# Fitting a minibinder to a DUF1064 domain-containing protein

The site on this DUF1064 domain-containing protein posed a mixed chemical problem. Aromatic and aliphatic side chains, which favor burial, lay among charged and polar groups, which need either water or a partner. A 63-residue minibinder had to cover the first kind without stranding the second. Every structure and outcome here was computed by a predictive model, not measured.

Target sequence: MIRAMVEYAVKDSETIAKLEKLAEEQAPRRTELKAFLNIEDETWYIIKPVAVRSGVYKKKTRFHRPGEEYLEVETENYVIRAKKETVWIRQLHEFCKEHINKPIAFKKFRPEGKSYKVIIAVELEEETL

Starting binder: MRLSRRDRIAIAILRRALRAIASGGSVYVLSRSEQRLVSRFLQRMESSEGRAALRALRRRRRR

This is the structural model for those sequences.
Amino acid sequence: MIRAMVEYAVKDSETIAKLEKLAEEQAPRRTELKAFLNIEDETWYIIKPVAVRSGVYKKKTRFHRPGEEYLEVETENYVIRAKKETVWIRQLHEFCKEHINKPIAFKKFRPEGKSYKVIIAVELEEETL
Amino acid sequence: MRLSRRDRIAIAILRRALRAIASGGSVYVLSRSEQRLVSRFLQRMESSEGRAALRALRRRRRR
Repeated sequence: MIRAMVEYAVKDSETIAKLEKLAEEQAPRRTELKAFLNIEDETWYIIKPVAVRSGVYKKKTRFHRPGEEYLEVETENYVIRAKKETVWIRQLHEFCKEHINKPIAFKKFRPEGKSYKVIIAVELEEETL
Repeated sequence: MRLSRRDRIAIAILRRALRAIASGGSVYVLSRSEQRLVSRFLQRMESSEGRAALRALRRRRRR
């Protein structure tokens, strides 16, 4: 009787904590409704930025640590994000800030002799095309 | 600057992509051949002369 009650209480407590954690992990997050878009070098992309944002990473991965800042550009279906120290994302973020809801084209590449990558970007307008 | 036949094809591709984006579609996915034509066109337009010509066209249309 007493052993069985303690066993149920421990299982119930552990089970409840597990279910609460699982529910929290499956709760929808606003930015998680959009996939991340990985940008390949030397490739032109056509996007329409709807927002530019900054934030702070909360988890450690092989790419970043908690507390590191990021920048992102949001499109209707995708998010483009990288660490704030990354040159090309800073350039893209700045360009898109001035072109919200306007279609743009951009290309990421490494200038000859540099250790970093940059963006060249242009606004596309239906009227001029 | 004069637009070549390839430039005009690239412009048609970009117009299609812009219409798809405007209608609420996802990012427009270019085929390999479309990517080449668009890349060539955009590289031609990234020069200072190309950017100036494009800006001048945009200003005339906006007026």

The binder had three helices. In the starting model, its first helix lay against the target's Ile46, Lys48, Pro103, Leu124, Glu126 and Leu129, and the following loop met Asn77 and Tyr78. Its second helix reached the target's Thr43 and Trp44, and its third reached Thr128. Each step made one or more swaps in the best design so far and was compared with that design.

## 1. Q43D

Swapping Q43D, in the binder's second helix, left predicted binding about the same. Gln43 had only grazed the target's Lys107, whereas Asp43 formed a salt bridge with it and a hydrogen bond to Trp44. However, the binder shifted, and its Leu18 left the target's Glu126, which may have offset those gains. The swap was not kept.

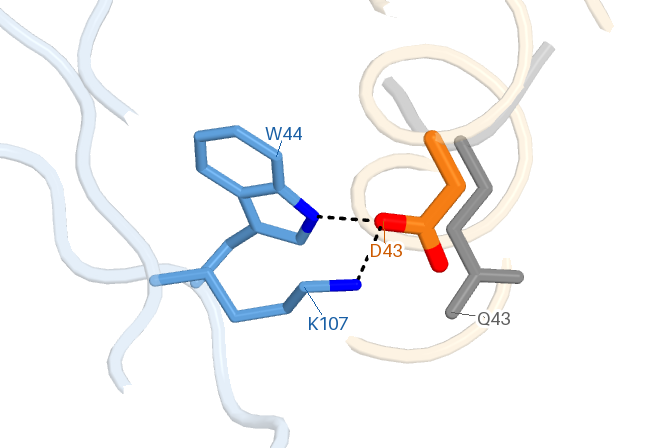
Q43D beside the target's Trp44 and Lys107, with the old binder overlaid on the new pose, the old side chain gray, the new one orange and target residues blue. The close-ups each come from a single predicted structure, whose polar contacts are dashed; the text follows the consensus of the predictions, so the two can differ.

## 2. S26V

With S26V, in the loop after the first helix, computed binding went down. Ser26 had rested against the target's Asn77, but the valine variant could not be placed with confidence. A small polar residue may suit that polar neighbor better than a branched hydrocarbon does. Serine stayed.

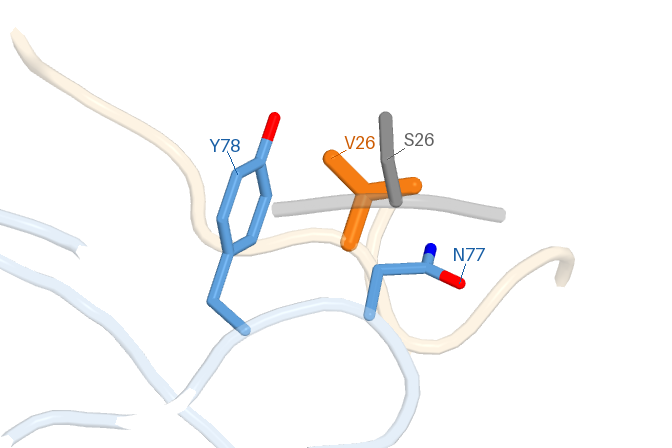
S26V with the target's Asn77 and Tyr78.

## 3. G25E

The neighboring loop swap, G25E, scored about level with the starting design. Gly25 had brushed the target's Glu76 and Asn77, while glutamate found no lasting partner. The pose moved, and the binder's Leu18 again left the target's Glu126. The added charge brought no evident benefit and was dropped.

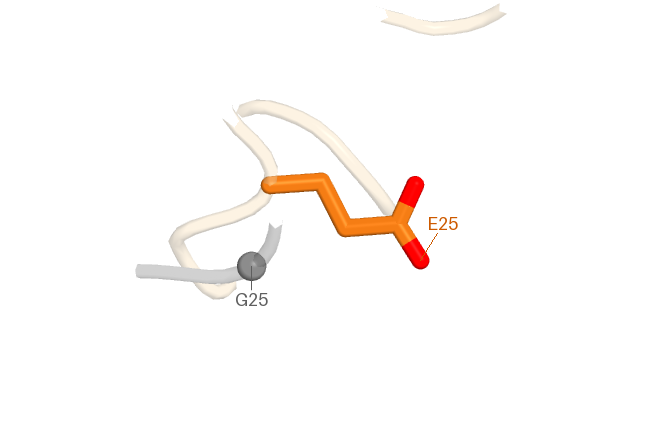
G25E, with no target residue near enough to draw.

## 4. A17G

Predicted binding was stronger with A17G, in the first helix. Ala17 had made no consistent contact, and Gly17 only skimmed the target's Ile46. Elsewhere, the binder's Leu14 gained contact with Leu124, Val29 met Tyr45, and Leu30 formed a backbone-to-backbone hydrogen bond with Trp44. Glycine usually destabilizes a helix, but removing the methyl group may have let the surrounding binder settle closer. This became the best design so far.

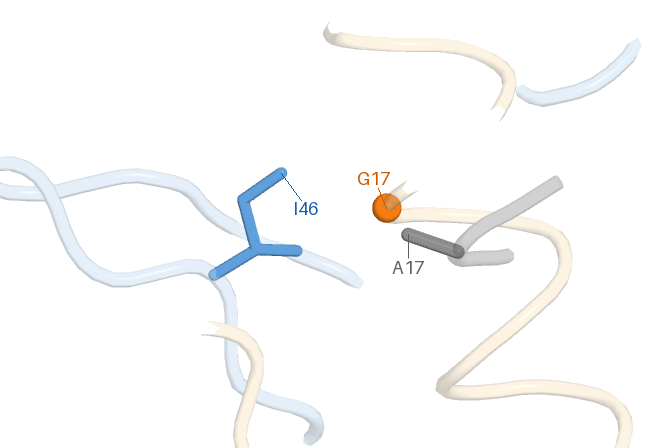
A17G with the target's Ile46.

## 5. L54E

L54E, in the third helix, scored below the best design so far. Leu54 had leaned on the target's Thr128, and glutamate did not maintain that contact. The binder also lost the contacts of Arg58 with Thr128 and Leu18 with Glu126, plus Arg61's hydrogen bond to the Leu129 backbone. A negative charge was plausibly unwelcome near the target's Glu126 and Glu127, so leucine remained.

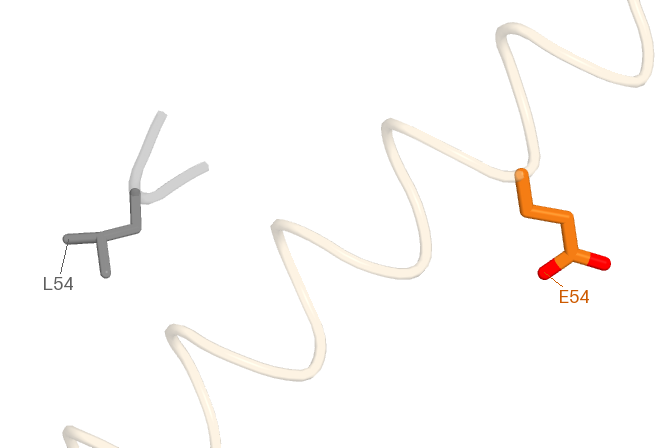
L54E, with the old binder overlaid on the new pose and no target residue close enough to show.

## 6. V29S

Computed binding fell sharply with the loop swap V29S. Val29 had sat against the target's Tyr45, and with serine the model found no reliable arrangement. Valine offers an aromatic neighbor a hydrophobic surface and favors an extended backbone, so serine may have sacrificed both. The swap was discarded.

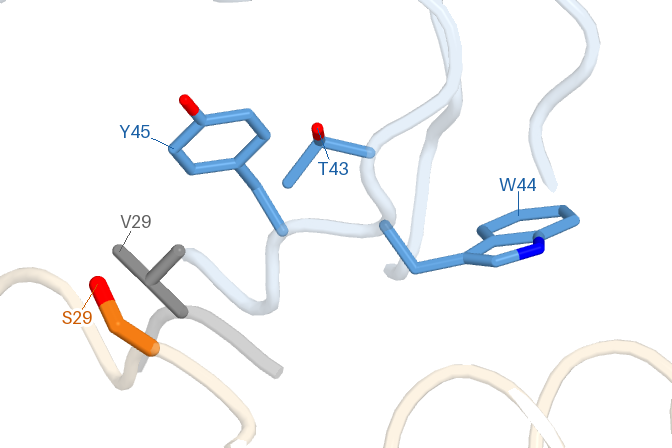
V29S with the target's Thr43, Trp44 and Tyr45.

## 7. V27L

V27L, in the same loop, made predicted binding weaker. Val27 had nestled among the target's Leu37, Ile47 and Tyr78. Leucine kept Leu37 and Tyr78 but exchanged Ile47 for Tyr45, and the binder's Leu18 lost Glu126. Since both side chains are hydrophobic, shape probably mattered, with the shorter valine fitting better. Valine was retained.

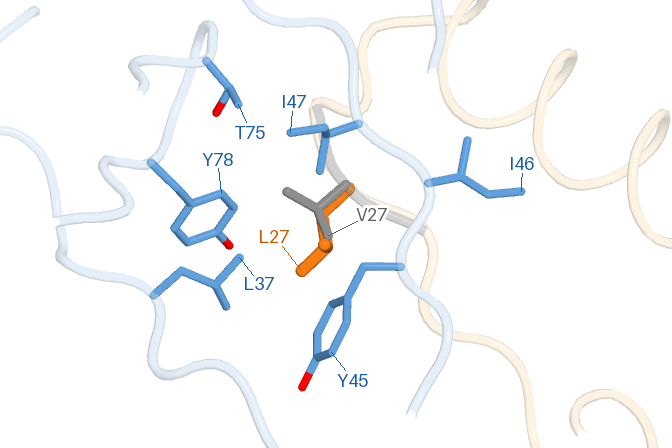
V27L among the target's Leu37, Tyr45, Ile46, Ile47, Thr75 and Tyr78.

## 8. R15F

The first-helix swap R15F scored far below the best design so far. Arg15 had both lain against the target's Leu129 and hydrogen-bonded to its backbone. The phenylalanine variant had no trustworthy pose. Its ring could offer hydrophobic surface but no hydrogen bond donor, a likely reason for the loss. Arginine stayed.

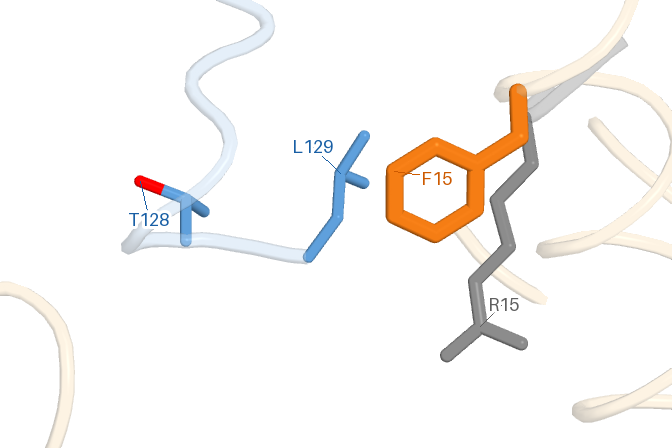
R15F with the target's Thr128 and Leu129.

## 9. S39D and S48P

When S39D in the second helix was combined with S48P in the third, computed binding went up. Ser39 had hydrogen-bonded to the target's Trp44, and Asp39 preserved that bond while adding a salt bridge to Lys107. Neither serine nor proline at binder position 48 had a persistent target contact, and Arg61 lost its bond to the Leu129 backbone. The salt bridge was a plausible source of the gain, but neither swap was tested alone. Both were carried forward.

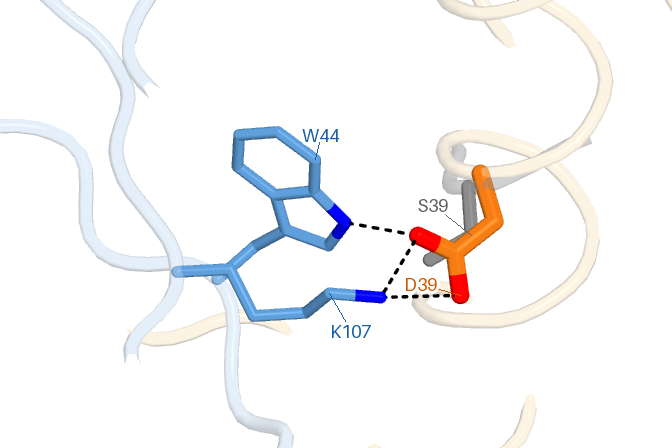
S39D with the target's Trp44 and Lys107.

## 10. I21W

Predicted binding was much weaker after I21W, in the first helix. Ile21 had fitted against the target's Ile46 and Lys48, whose long side chain also offers hydrocarbon surface. With tryptophan, the binder's placement became uncertain, suggesting that the large ring did not fit the available space. The swap was rejected.

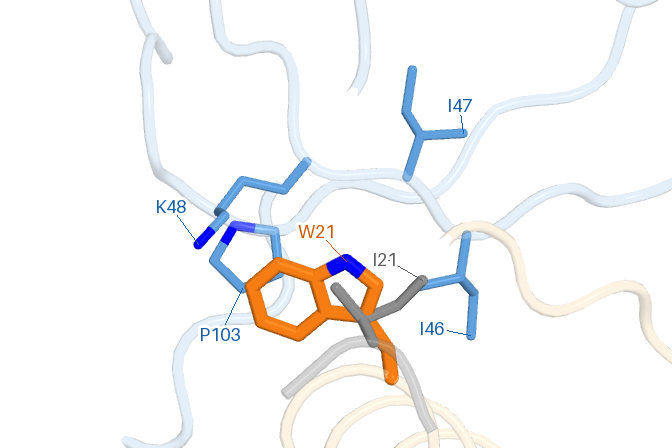
I21W with the target's Ile46, Ile47, Lys48 and Pro103.

## 11. Q35E

Q35E, in the second helix, left computed binding essentially unchanged. Like glutamine, the similarly shaped glutamate touched the target's Thr43 and Trp44 and hydrogen-bonded to the Trp44 backbone. Elsewhere, the binder's Ile21 lost contact with Lys48. The charge offered no apparent advantage, and the swap was not adopted.

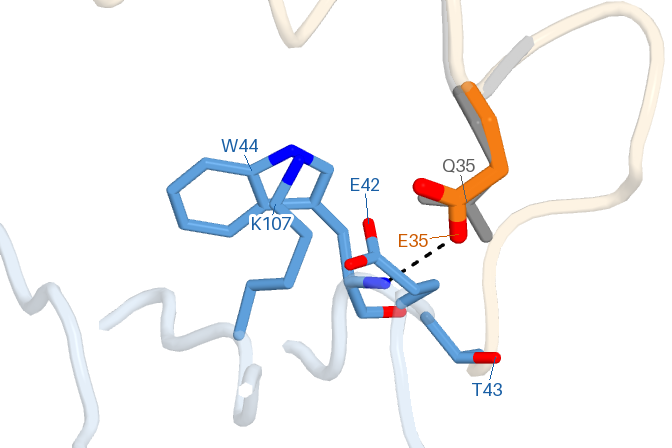
Q35E with the target's Glu42, Thr43, Trp44 and Lys107.

## 12. R15N and L30E

Together, R15N in the first helix and L30E in the loop sent computed binding far down. Asn15 only grazed the target's Leu129, without arginine's hydrogen bond. Leu30 had covered the target's Trp44 and Ile46, but Glu30 scarcely reached them and lost the backbone bond to Trp44.

The binder's Ile21 gained contact with Ile47 and Gly24 gained a hydrogen bond to Asn77, while Arg58 left Thr128. Asparagine may have been too short, and glutamate too polar for its hydrophobic neighbors, but their effects could not be separated. Neither was kept.

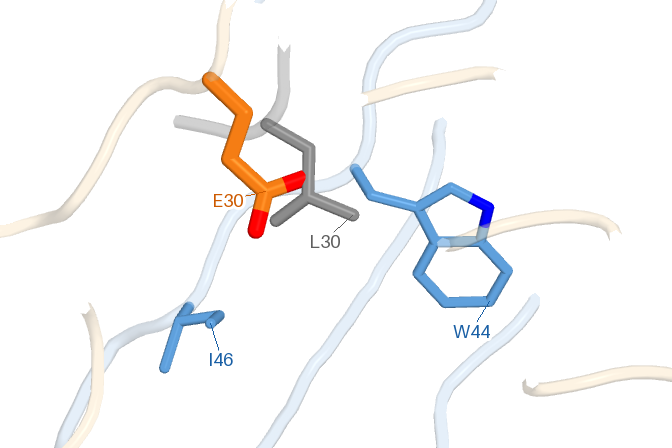
L30E with the target's Trp44 and Ile46.

## 13. L14F and L54F

The pair L14F and L54F, in the first and third helices, scored well below the best design so far. Phe14 retained leucine's contacts with the target's Leu124 and Leu129 and added Ala105, while Phe54 still met Thr128. The binder's Leu18 gained Leu129 and Gln35 bonded to the Thr43 backbone, though Leu42 lost Val122. These contacts did not explain so large a drop. Either ring might have strained the helix packing, and both leucines were retained.

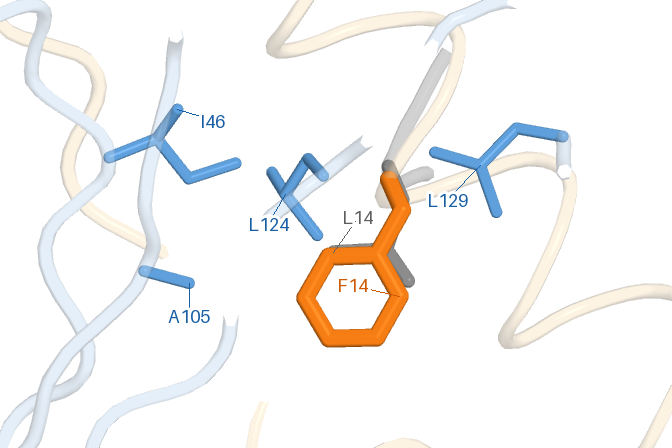
L14F with the target's Ile46, Ala105, Leu124 and Leu129.

## 14. Q35T

With Q35T, in the second helix, predicted binding was much stronger. Thr35 kept glutamine's contact with the target's Trp44 and the hydrogen bond to its backbone, but gave up Thr43. The binder's Leu42 also lost Val122, so added contacts could not account for the gain. Threonine is shorter and less flexible than glutamine or glutamate, and may have made the same bond with less loss of freedom. This became the best design so far.

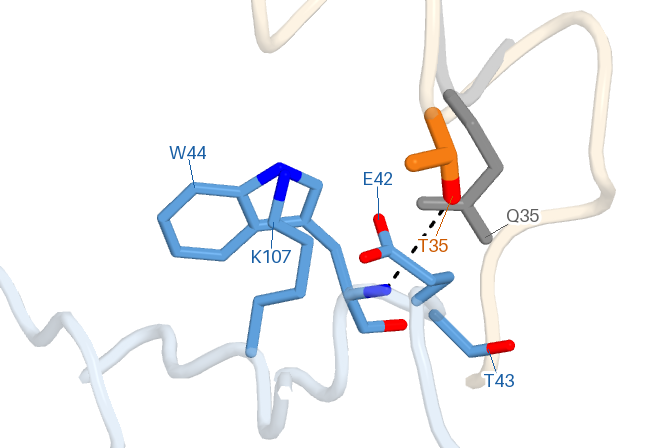
Q35T with the target's Glu42, Thr43, Trp44 and Lys107.

## 15. I13T and A56E

Combining I13T in the first helix with A56E in the third made no clear difference to computed binding. Neither position engaged the target consistently, before or after, which probably explained why more polar residues were tolerated. The pair was not carried forward.

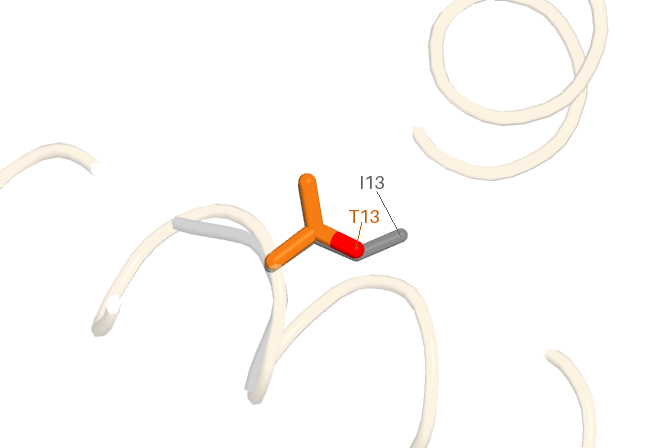
I13T, with no target residue within drawing range.

## 16. Y28A

The loop swap Y28A scored on a par with the best design so far. Alanine preserved tyrosine's contact with the target's Ile46 and the hydrogen bond between their backbones, while the binder's Asp39 gained packing against Lys107. This position seemed to contribute through its main chain more than its ring. With no gain, tyrosine stayed.

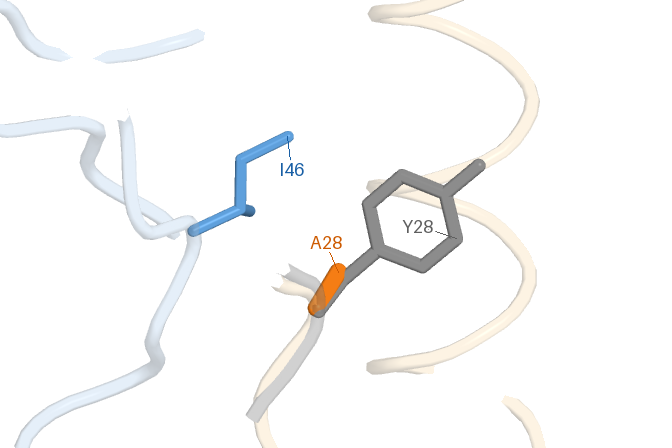
Y28A with the target's Ile46.

## 17. R58L

Computed binding went down with R58L, in the third helix. Arg58 had lain against the target's Glu127, whereas leucine made only glancing contact with Glu127 and Leu129. The binder's Asp39 also came near the like-charged Glu42 of the target. A long, positive side chain probably suited the acidic surroundings of position 58 better, and arginine was kept.

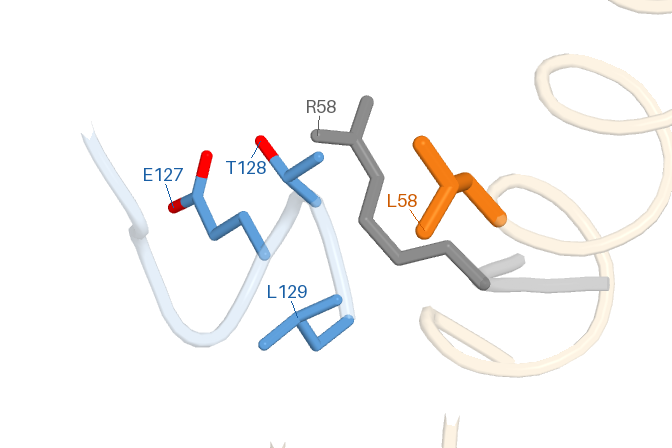
R58L with the target's Glu127, Thr128 and Leu129.

## 18. A56E

On its own, A56E in the third helix left predicted binding much as it was. Neither alanine nor glutamate held a target contact. The binder's Leu14 lost Leu124 and Arg58 lost Glu127, without an evident cost. As in step 15, the position appeared tolerant, and the swap was not kept.

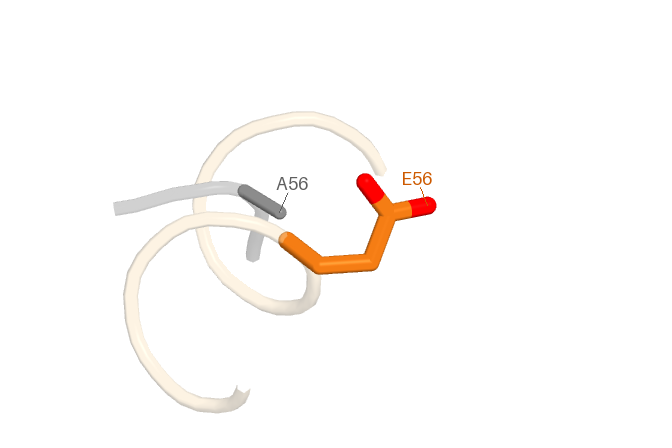
A56E, with no target residue close enough to appear.

## What this target wants from a binder

The best design overall came from step 14 and carried A17G, Q35T, S39D and S48P. Its interface was modelled with confidence, and its predicted binding was far stronger than the starting design's.

Final binder: MRLSRRDRIAIAILRRGLRAIASGGSVYVLSRSETRLVDRFLQRMESPEGRAALRALRRRRRR

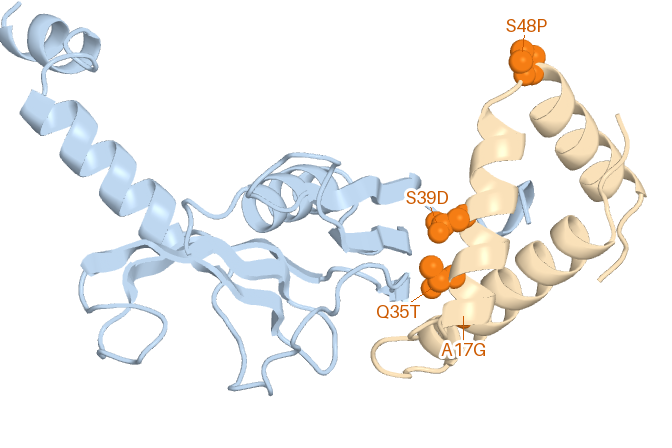
The final complex, with the target pale blue, the binder pale orange and side chains that differ from the start as orange spheres.

The predictions favored a binder loop running along the target's Trp44 to Ile47, held by backbone hydrogen bonds from positions 28 and 30. Position 28 did not need its ring. Serine was preferred at 26 and compact valines at 27 and 29, while Leu30 covered the target's Trp44 and Ile46.

In the first helix, the predictions favored glycine at 17 and isoleucine at 21, with Leu14 and Leu18 against the target's Leu124 and Leu129. Arg15 supplied both reach and a hydrogen bond to the Leu129 backbone, which Arg61 also bonded.

The second helix gathered around the target's Trp44, with hydrophobic Val38 and Leu42 alongside the short, polar Thr35. Asp39 bridged Trp44 and Lys107, though its benefit was seen only together with Pro48. Near the target's acidic end, the predictions favored Leu54 and Arg58.

They argued against larger side chains at binder positions 21 and 27, serine at 29, glutamate at 54, paired phenylalanines at 14 and 54, and replacing Arg15 or Arg58 with a hydrophobic residue.